# Substitutions in a minibinder against a bacterial 3-keto-disaccharide hydrolase domain-containing protein

The binder covered a surface made mostly of loops, rich in polar and charged side chains, with an aspartate and a tyrosine contributed by strands. This surface belongs to the target, a bacterial 3-keto-disaccharide hydrolase domain-containing protein. All structures and outcomes described here were predicted by computation, and none was measured in a laboratory.

Target sequence: MRSQSLRACLLALLMGVLPGHLWAAEPISLFDGKTFTGWEGDTAKTWRIEDGSIVGGSLETVVPRNEFLSTVKRYGDFELKVQFKLLGDRKQVNAGVQFRTERIPNHHEVIGYQADIGQGYWGALYDESRRNKVLAQPPAELLAKLVKHDDWNEYTIRCEGPRIRLWLNGTLTVDYTENDPKIPATGIIAVQVHGGAKAKVAYKAITIQELPARNSR

Starting 92-residue binder: PDFEDLTREELEAAIREAFAGVPSGLFDSPEAFDAFADFMLPYLTDPGFDPDTPDVLELKDKLEEEFAELGLEDIVYFDLRAIQELIDLLDE

Predicted starting complex, target first:
Amino acid sequence: MRSQSLRACLLALLMGVLPGHLWAAEPISLFDGKTFTGWEGDTAKTWRIEDGSIVGGSLETVVPRNEFLSTVKRYGDFELKVQFKLLGDRKQVNAGVQFRTERIPNHHEVIGYQADIGQGYWGALYDESRRNKVLAQPPAELLAKLVKHDDWNEYTIRCEGPRIRLWLNGTLTVDYTENDPKIPATGIIAVQVHGGAKAKVAYKAITIQELPARNSR
Amino acid sequence: PDFEDLTREELEAAIREAFAGVPSGLFDSPEAFDAFADFMLPYLTDPGFDPDTPDVLELKDKLEEEFAELGLEDIVYFDLRAIQELIDLLDE
């Protein structure tokens, strides 16, 4: 009677108390391959959907300014995966994946971190419209073997509290810890086409796994 | 550093370094280059300018407005990284 109830209570207590590791949410797709549902940006001129991909810019005309297509939803800690392909003159074209980012009211620019794409910025963590600097970057020799020019590449972006890690095509390129407590650890996700060149960029297979918030105590 | 003593010659050298290799159009037109230097010198030498916390986005917006008034808006692109690099080079 009581011994069976105690064993059941102890098992339930152990099962309920032991894992301080709650399961991370299952990864979900942020892009259905067909619509901009859940996204916002200049879908009249800059952004379109081609063959299951979000596509920005053109090889025929110069992209006049930075443009961003962003999620409506905000995220804290996560693991994000994005496949992308950048076309154009390799010395001039750029693109990027924004995270922990904010829109600027009535302005095309955004503020936040970017996993950078193109020129000498492949695999780098950049601080868009804030510090305006590369915060961390891999050696050029590593990138020469990693980058698949004019082809599909994949970023994995993992944010755990102040720690930000980037993988390009499965290789770690950045392991950065934010030390400024005033920099937000939450925000939207966006994809970029950079102004100033005839650039065409495609993004697909965008998935996110939200992670349990880190206990800062 | 005290930007108040910045000379035109120093500024032009820093512009050439900061904008080297970026798609700007700035070096394709002597008029565009001169207009950029003409705008930037009084901006950077103003005692109110703080190189430690520059508002680079506002500066880019002001440059675009100035170039539109000059009829040069289709010739140049003001890259935020290059503008920040320019300030950083001069702050060394």

In the starting model, binder helix 4 placed Arg81 against target Asp116, Tyr121 and Tyr126, Gln84 against target Asn132, and Asp88 against target Lys133. Binder helix 3 lay by target His107 and Glu109, while binder loop residues Pro23 and Tyr77 met the region around target Gly196. Each variant was made from the running best, initially this design, and compared with it. Substitutions were carried forward only where stated.

## 1. L57F, Y77R and L80F

With L57F, Y77R and L80F, the modelled interface deteriorated sharply. Binder Tyr77 had hydrogen-bonded to target Asn66 and rested on His194, Gly195 and Gly196. Both leucines had touched target Glu109, with Leu57 also reaching His107. The variant could not be placed reliably, and no substitution could be singled out as the cause.

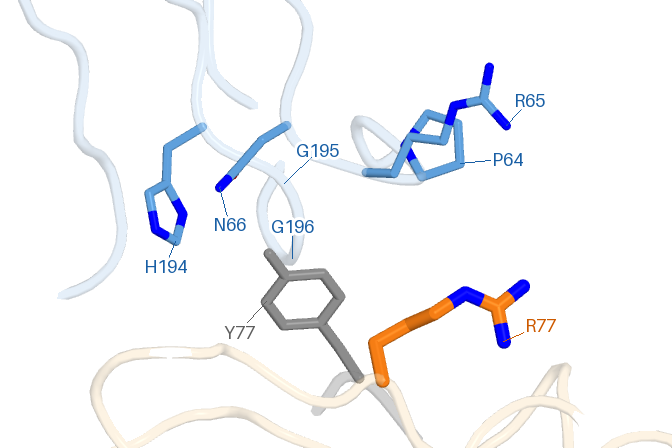
Y77R is overlaid on the earlier pose near target Asn66 and His194, with the old side chain gray, the new one orange and target residues blue. Here and below, any dashes link polar atoms that lie close in one sampled model; the text counts only contacts that most of the models share.

## 2. V22A and P23T

The loop substitutions V22A and P23T increased predicted affinity, and both were carried forward. Binder Pro23 had packed against target Gln92 and Gly196. Thr23 kept the Gly196 contact and hydrogen-bonded to the Gln92 backbone and to target Gln119. Binder Ala22 grazed Gln119, whereas Val22 had lacked a steady partner. A small hydroxyl-bearing side chain plausibly suited this polar patch, although neither substitution was tested alone.

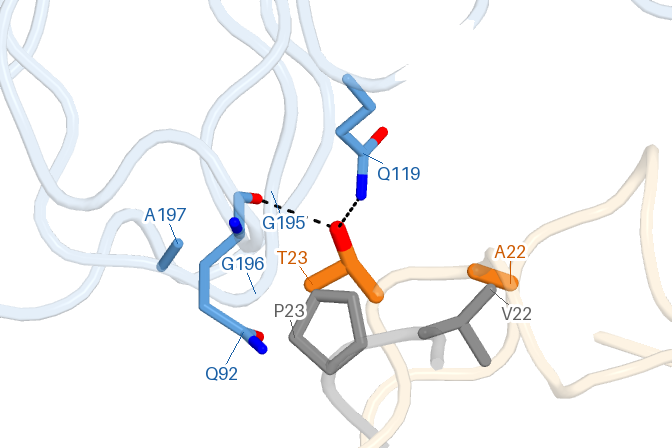
P23T and V22A are shown with target Gln92, Gln119 and Gly196.

## 3. D61L, Y77Q and R81L

Combining D61L, Y77Q and R81L produced a large predicted loss. The leucines could not reproduce the hydrogen bond from binder Asp61 to target His107 or the salt bridge from binder Arg81 to target Asp116, and glutamine lacked the ring of Tyr77. No dependable binding mode emerged, and any of these changes may have contributed.

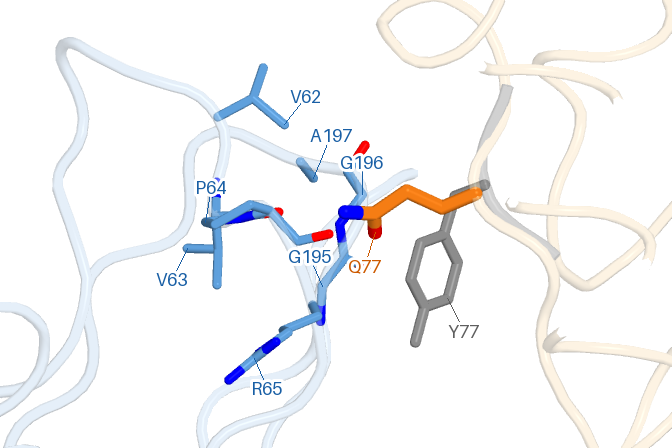
Y77Q is superimposed on the earlier pose beside target Pro64, Arg65 and Gly196.

## 4. R81A and Q84A

The variant with R81A and Q84A was expected to be a much weaker binder. Alanine removed the groups through which Arg81 had engaged target Asp116, Tyr121 and Tyr126, and through which Gln84 had hydrogen-bonded to target Asn132 and touched Lys133. The binder's position became uncertain, suggesting that helix 4 depended on at least one of these side chains.

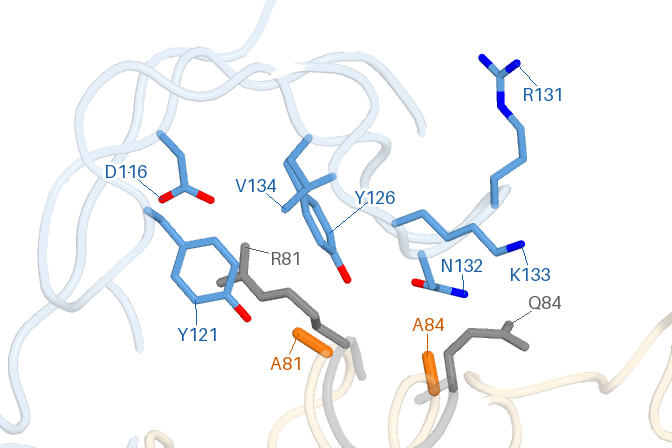
R81A and Q84A appear with target Asp116, Tyr121, Tyr126, Asn132 and Lys133.

## 5. Q84R

Q84R alone decreased predicted affinity. Binder Arg84 still lay against target Asn132, but it lost the glutamine's hydrogen bond and brought positive charge close to target Lys133. Elsewhere, binder Arg81 gained a salt bridge to target Glu128, while binder Thr23 lost its bond to Gln119. In this background, repulsion and lost hydrogen bonds may have outweighed the new charge pair.

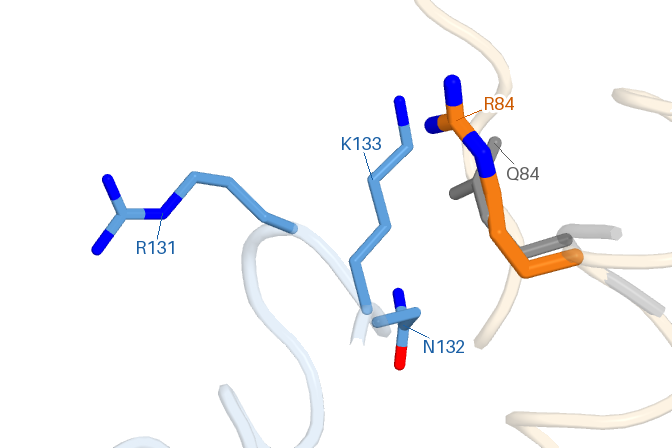
Q84R is shown beside target Arg131, Asn132 and Lys133.

## 6. P1M

P1M left predicted affinity essentially unchanged, and the running best stood. Neither proline nor methionine made a persistent target contact from the binder's amino terminus, consistent with a position outside the interface.

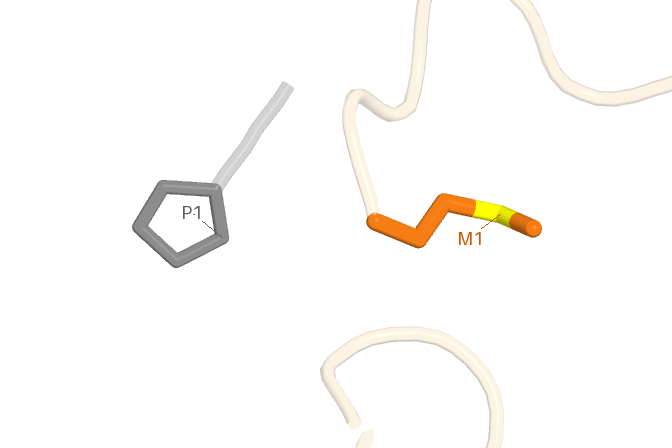
P1M is shown with the old binder laid onto the new pose and no target residue near enough to draw.

## 7. T23V, D79L and D88Q

A large predicted loss followed T23V, D79L and D88Q. Valine resembles threonine in shape but lacks the hydroxyl suited to target Gln92 and Gln119. Glutamine removed the charge that paired binder Asp88 with target Lys133, while binder loop residue Asp79 had only brushed target His194. The complex was too uncertain to show which change mattered most.

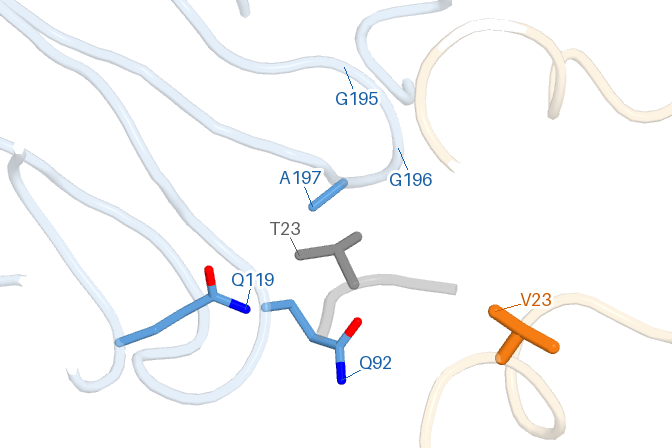
T23V is overlaid on the earlier pose near target Gln92, Gln119 and Gly196.

## 8. Y77E and Q84E

Y77E and Q84E together decreased predicted affinity greatly, leaving no reliable placement. Glutamate at binder position 77 offered no flat ring to lie on target Gly195 and Gly196, where the absence of side chains exposes the backbone. Binder Glu84 might in principle have attracted target Lys133, but any such benefit did not rescue the pair.

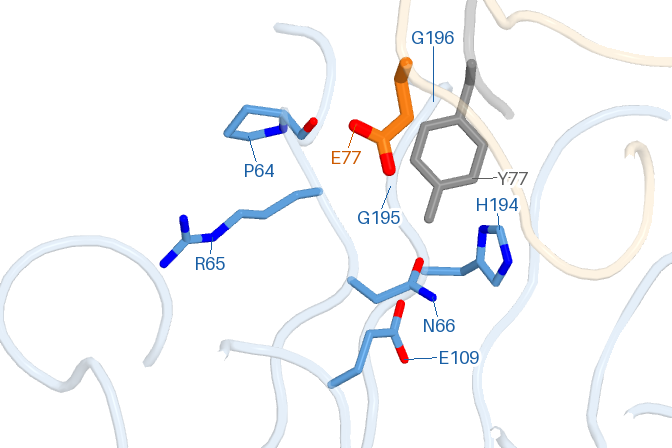
Y77E appears with target Asn66, His194, Gly195 and Gly196.

## 9. G21L, D79S and L80Y

With G21L, D79S and L80Y, the design was expected to be a far weaker binder. Binder Gly21 and Asp79 had made only glancing contact with target Gln119 and His194, respectively, and binder Leu80 rested on target Ser129 in the running best. Added bulk at position 21 or 80 may have obstructed the fit, but no trustworthy pose was available to confirm this.

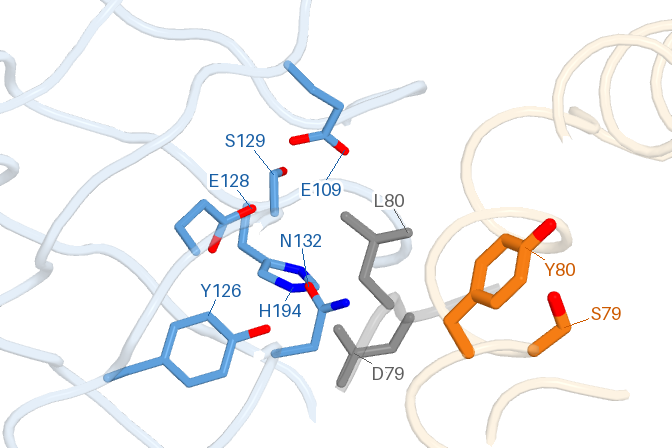
L80Y and D79S are laid onto the earlier pose near target Glu109, Ser129 and His194.

## 10. A22Q

A22Q made no appreciable difference to the modelled interface and was not retained. A faint contact between binder Ala22 and target Gln119 gave way to a faint one with target Tyr121. This loop position appeared peripheral enough to accept a longer polar side chain without profiting from it.

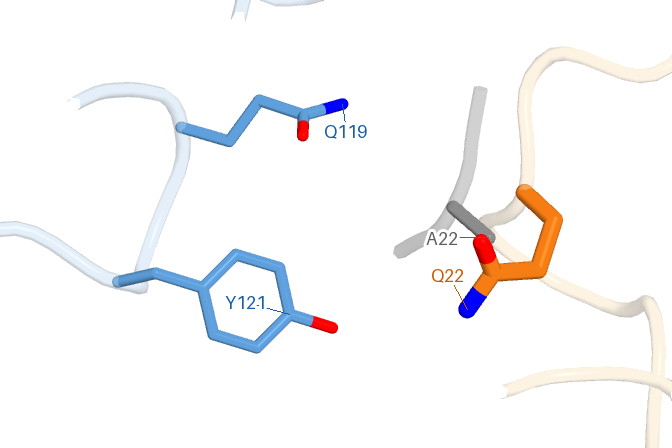
A22Q is shown with target Gln119 and Tyr121.

## 11. L57F and D79P

L57F with D79P caused the modelled interface to deteriorate markedly. Binder Phe57 kept the leucine's contacts with target His107 and Glu109 and also reached Ile104 and Ser129. Binder Pro79 settled against target His194, and binder Tyr77 against target Arg65. However, binder Asp61 lost its hydrogen bond to His107, and binder Gln84 its contact with Lys133. The added packing evidently did not compensate, perhaps because the larger ring displaced helix 3 or proline constrained the loop preceding helix 4.

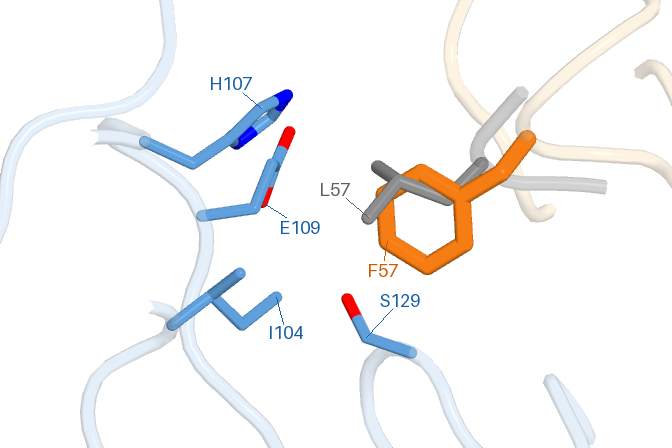
L57F is shown among target Ile104, His107, Glu109 and Ser129.

## 12. T23F

T23F decreased predicted affinity steeply. Phenylalanine could not supply the threonine's hydrogen bonds to target Gln92 and Gln119, and the binder no longer had a well-defined position. Because proline had supported a bound pose without those bonds, the size of the ring was probably an additional problem.

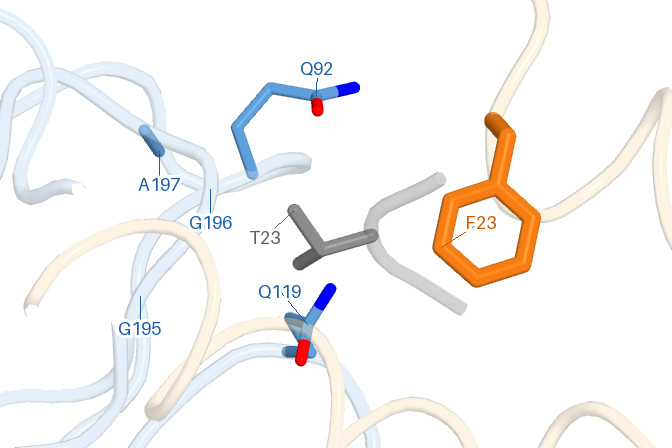
T23F is superimposed on the earlier pose beside target Gln92, Gln119 and Gly196.

## 13. D61E

D61E gave a large predicted loss. Binder Asp61 had hydrogen-bonded from helix 3 to target His107, whereas the glutamate variant could not be docked with confidence. Since glutamate keeps the charge and adds only a methylene group, the contact probably depended on side-chain length.

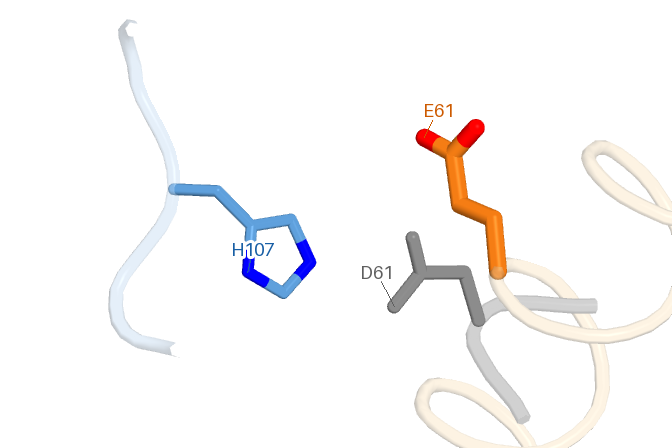
D61E is overlaid on the earlier pose next to target His107.

## 14. G21L, L80Y and R81Y

After G21L, L80Y and R81Y, the modelled interface deteriorated severely. Tyrosine could not replace the salt bridge from binder Arg81 to target Asp116, and no convincing complex formed. G21L and L80Y, near target Gln119 and Ser129, had also featured in the loss in variant 9, so R81Y could not be held solely responsible.

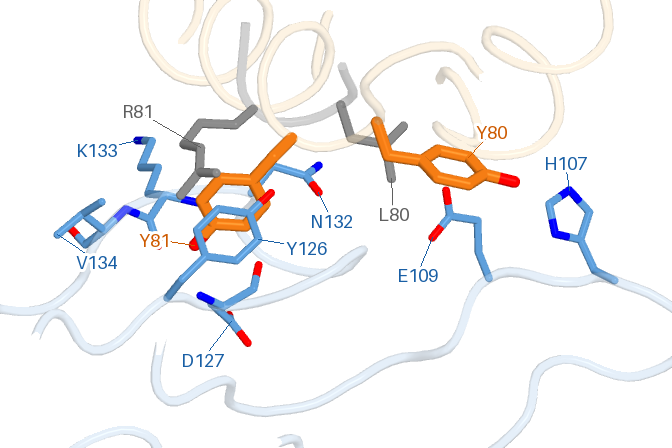
R81Y and L80Y are laid onto the earlier pose near target Glu109, Tyr126 and Asn132.

## 15. R81E

The R81E variant was expected to be a much weaker binder, and its placement was unresolved. Charge reversal would set a carboxylate near target Asp116 and remove the long side chain that had packed against target Tyr121 and Tyr126. This single substitution supported an anchoring role for binder Arg81, in line with the losses in variants carrying leucine, alanine or tyrosine there.

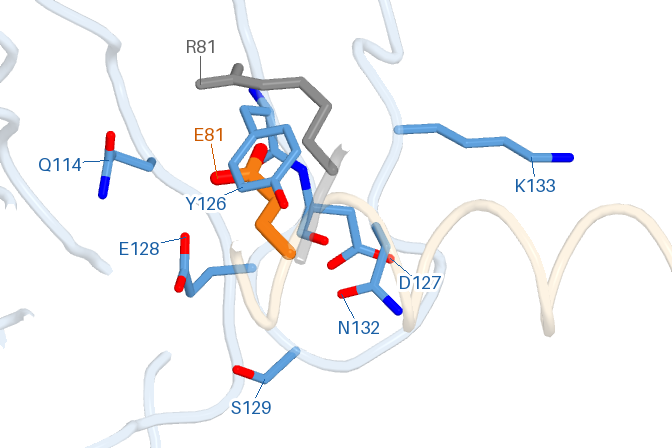
R81E is overlaid on the earlier pose near target Tyr126, Asp127 and Glu128.

## 16. P1M, P54A and Q84R

P1M, P54A and Q84R together yielded a predicted gain and were all carried forward. Binder loop positions 1 and 54 had no steady target contact before or after. Binder Arg84 gave up the hydrogen bond to target Asn132 but packed against both Asn132 and Lys133, despite the lysine's like charge. Binder Val56 newly met Asn132, and binder Arg81 gained a hydrogen bond to target Tyr121.

Separately, Q84R had been unfavorable and P1M neutral. Removing Pro54 may therefore have let the binder settle differently, although P54A was never tested alone.

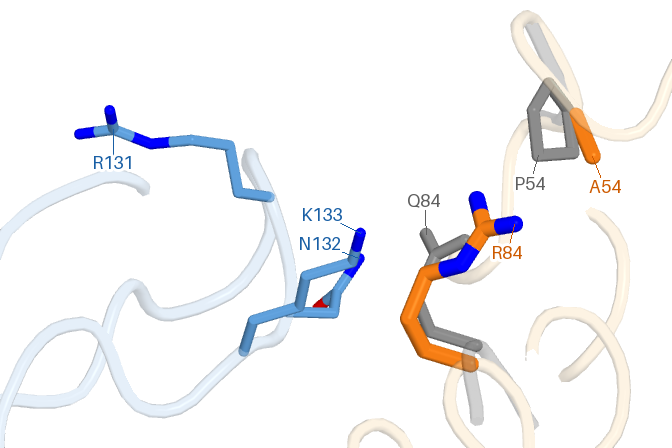
Q84R and P54A are shown with target Arg131, Asn132 and Lys133.

## 17. D88Q

With D88Q, predicted affinity decreased sharply. The neutral amide could not maintain the salt bridge from binder helix 4 to target Lys133, and the bound arrangement became uncertain. Asp88 may also have offset the nearby positive charge of binder Arg84. The same substitution could thus have contributed to the loss in variant 7.

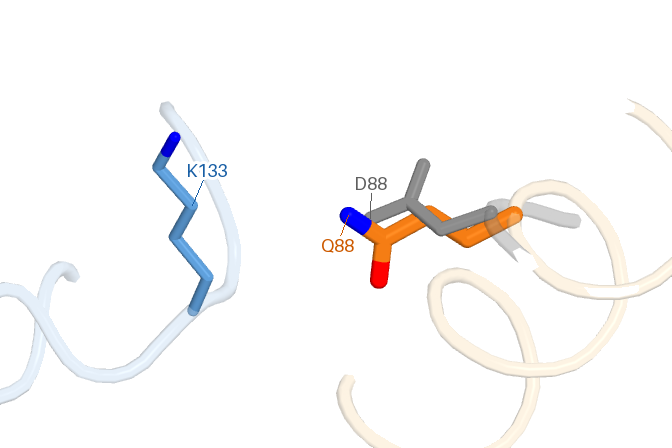
D88Q is shown beside target Lys133.

## 18. L80G

L80G improved the modelled interface and was retained. Binder Leu80 had rested on target Glu109, whereas Gly80 only skimmed target Tyr126 and Asn132. Binder Lys60 now formed a salt bridge with Glu109, and binder Arg81 gained a backbone hydrogen bond to Tyr126. Although glycine usually destabilizes helices, removing the leucine may have allowed a closer approach and freed the glutamate for a charged partner.

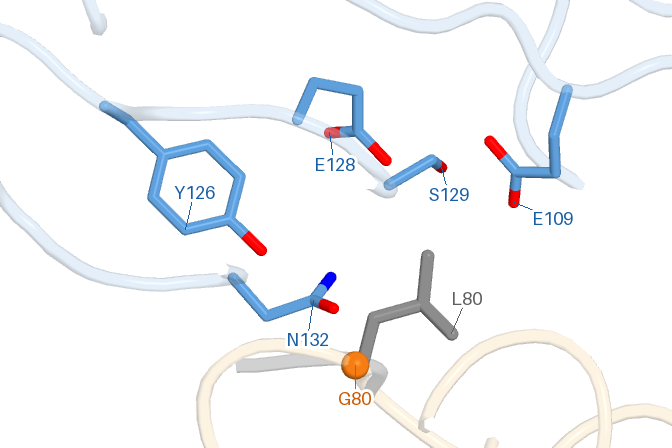
L80G appears with target Glu109, Tyr126, Ser129 and Asn132.

## The resulting design and the target's preferences

Variant 18 was the best design overall. It carried P1M, V22A, P23T, P54A, L80G and Q84R, had a confidently modelled interface, and represented a large predicted gain over the start.

Final binder sequence: MDFEDLTREELEAAIREAFAGATSGLFDSPEAFDAFADFMLPYLTDPGFDPDTADVLELKDKLEEEFAELGLEDIVYFDGRAIRELIDLLDE

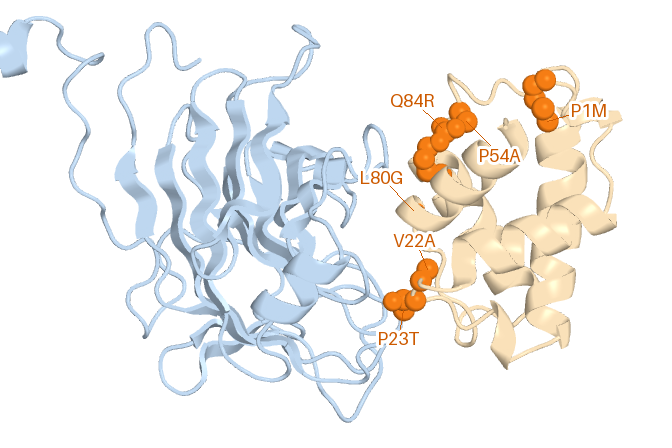
The final complex is shown with the target pale blue, the binder pale orange and side chains that differ from the start as orange spheres.

The predictions favored closely matched polar contacts. Single substitutions gave the clearest support for four binder residues: an arginine at 81 against target Asp116, Tyr121 and Tyr126; an acid at 88 facing target Lys133; a short aspartate at 61 for target His107; and a small hydrogen-bonding threonine at 23 for target Gln92 and Gln119. They also favored glycine over leucine at binder position 80, with binder Lys60 pairing with target Glu109.

Binder Tyr77, lying across target His194 to Gly196, and binder Leu57, against target His107 and Glu109, appeared worth keeping, although they were changed only in combinations. Arginine at binder position 84 was favored only alongside P1M and P54A. The predictions argued against reversing the charge at 81, neutralizing 88, lengthening 61 or placing a ring at 23, and every combination with an aromatic residue at 57 or 80 also fared poorly.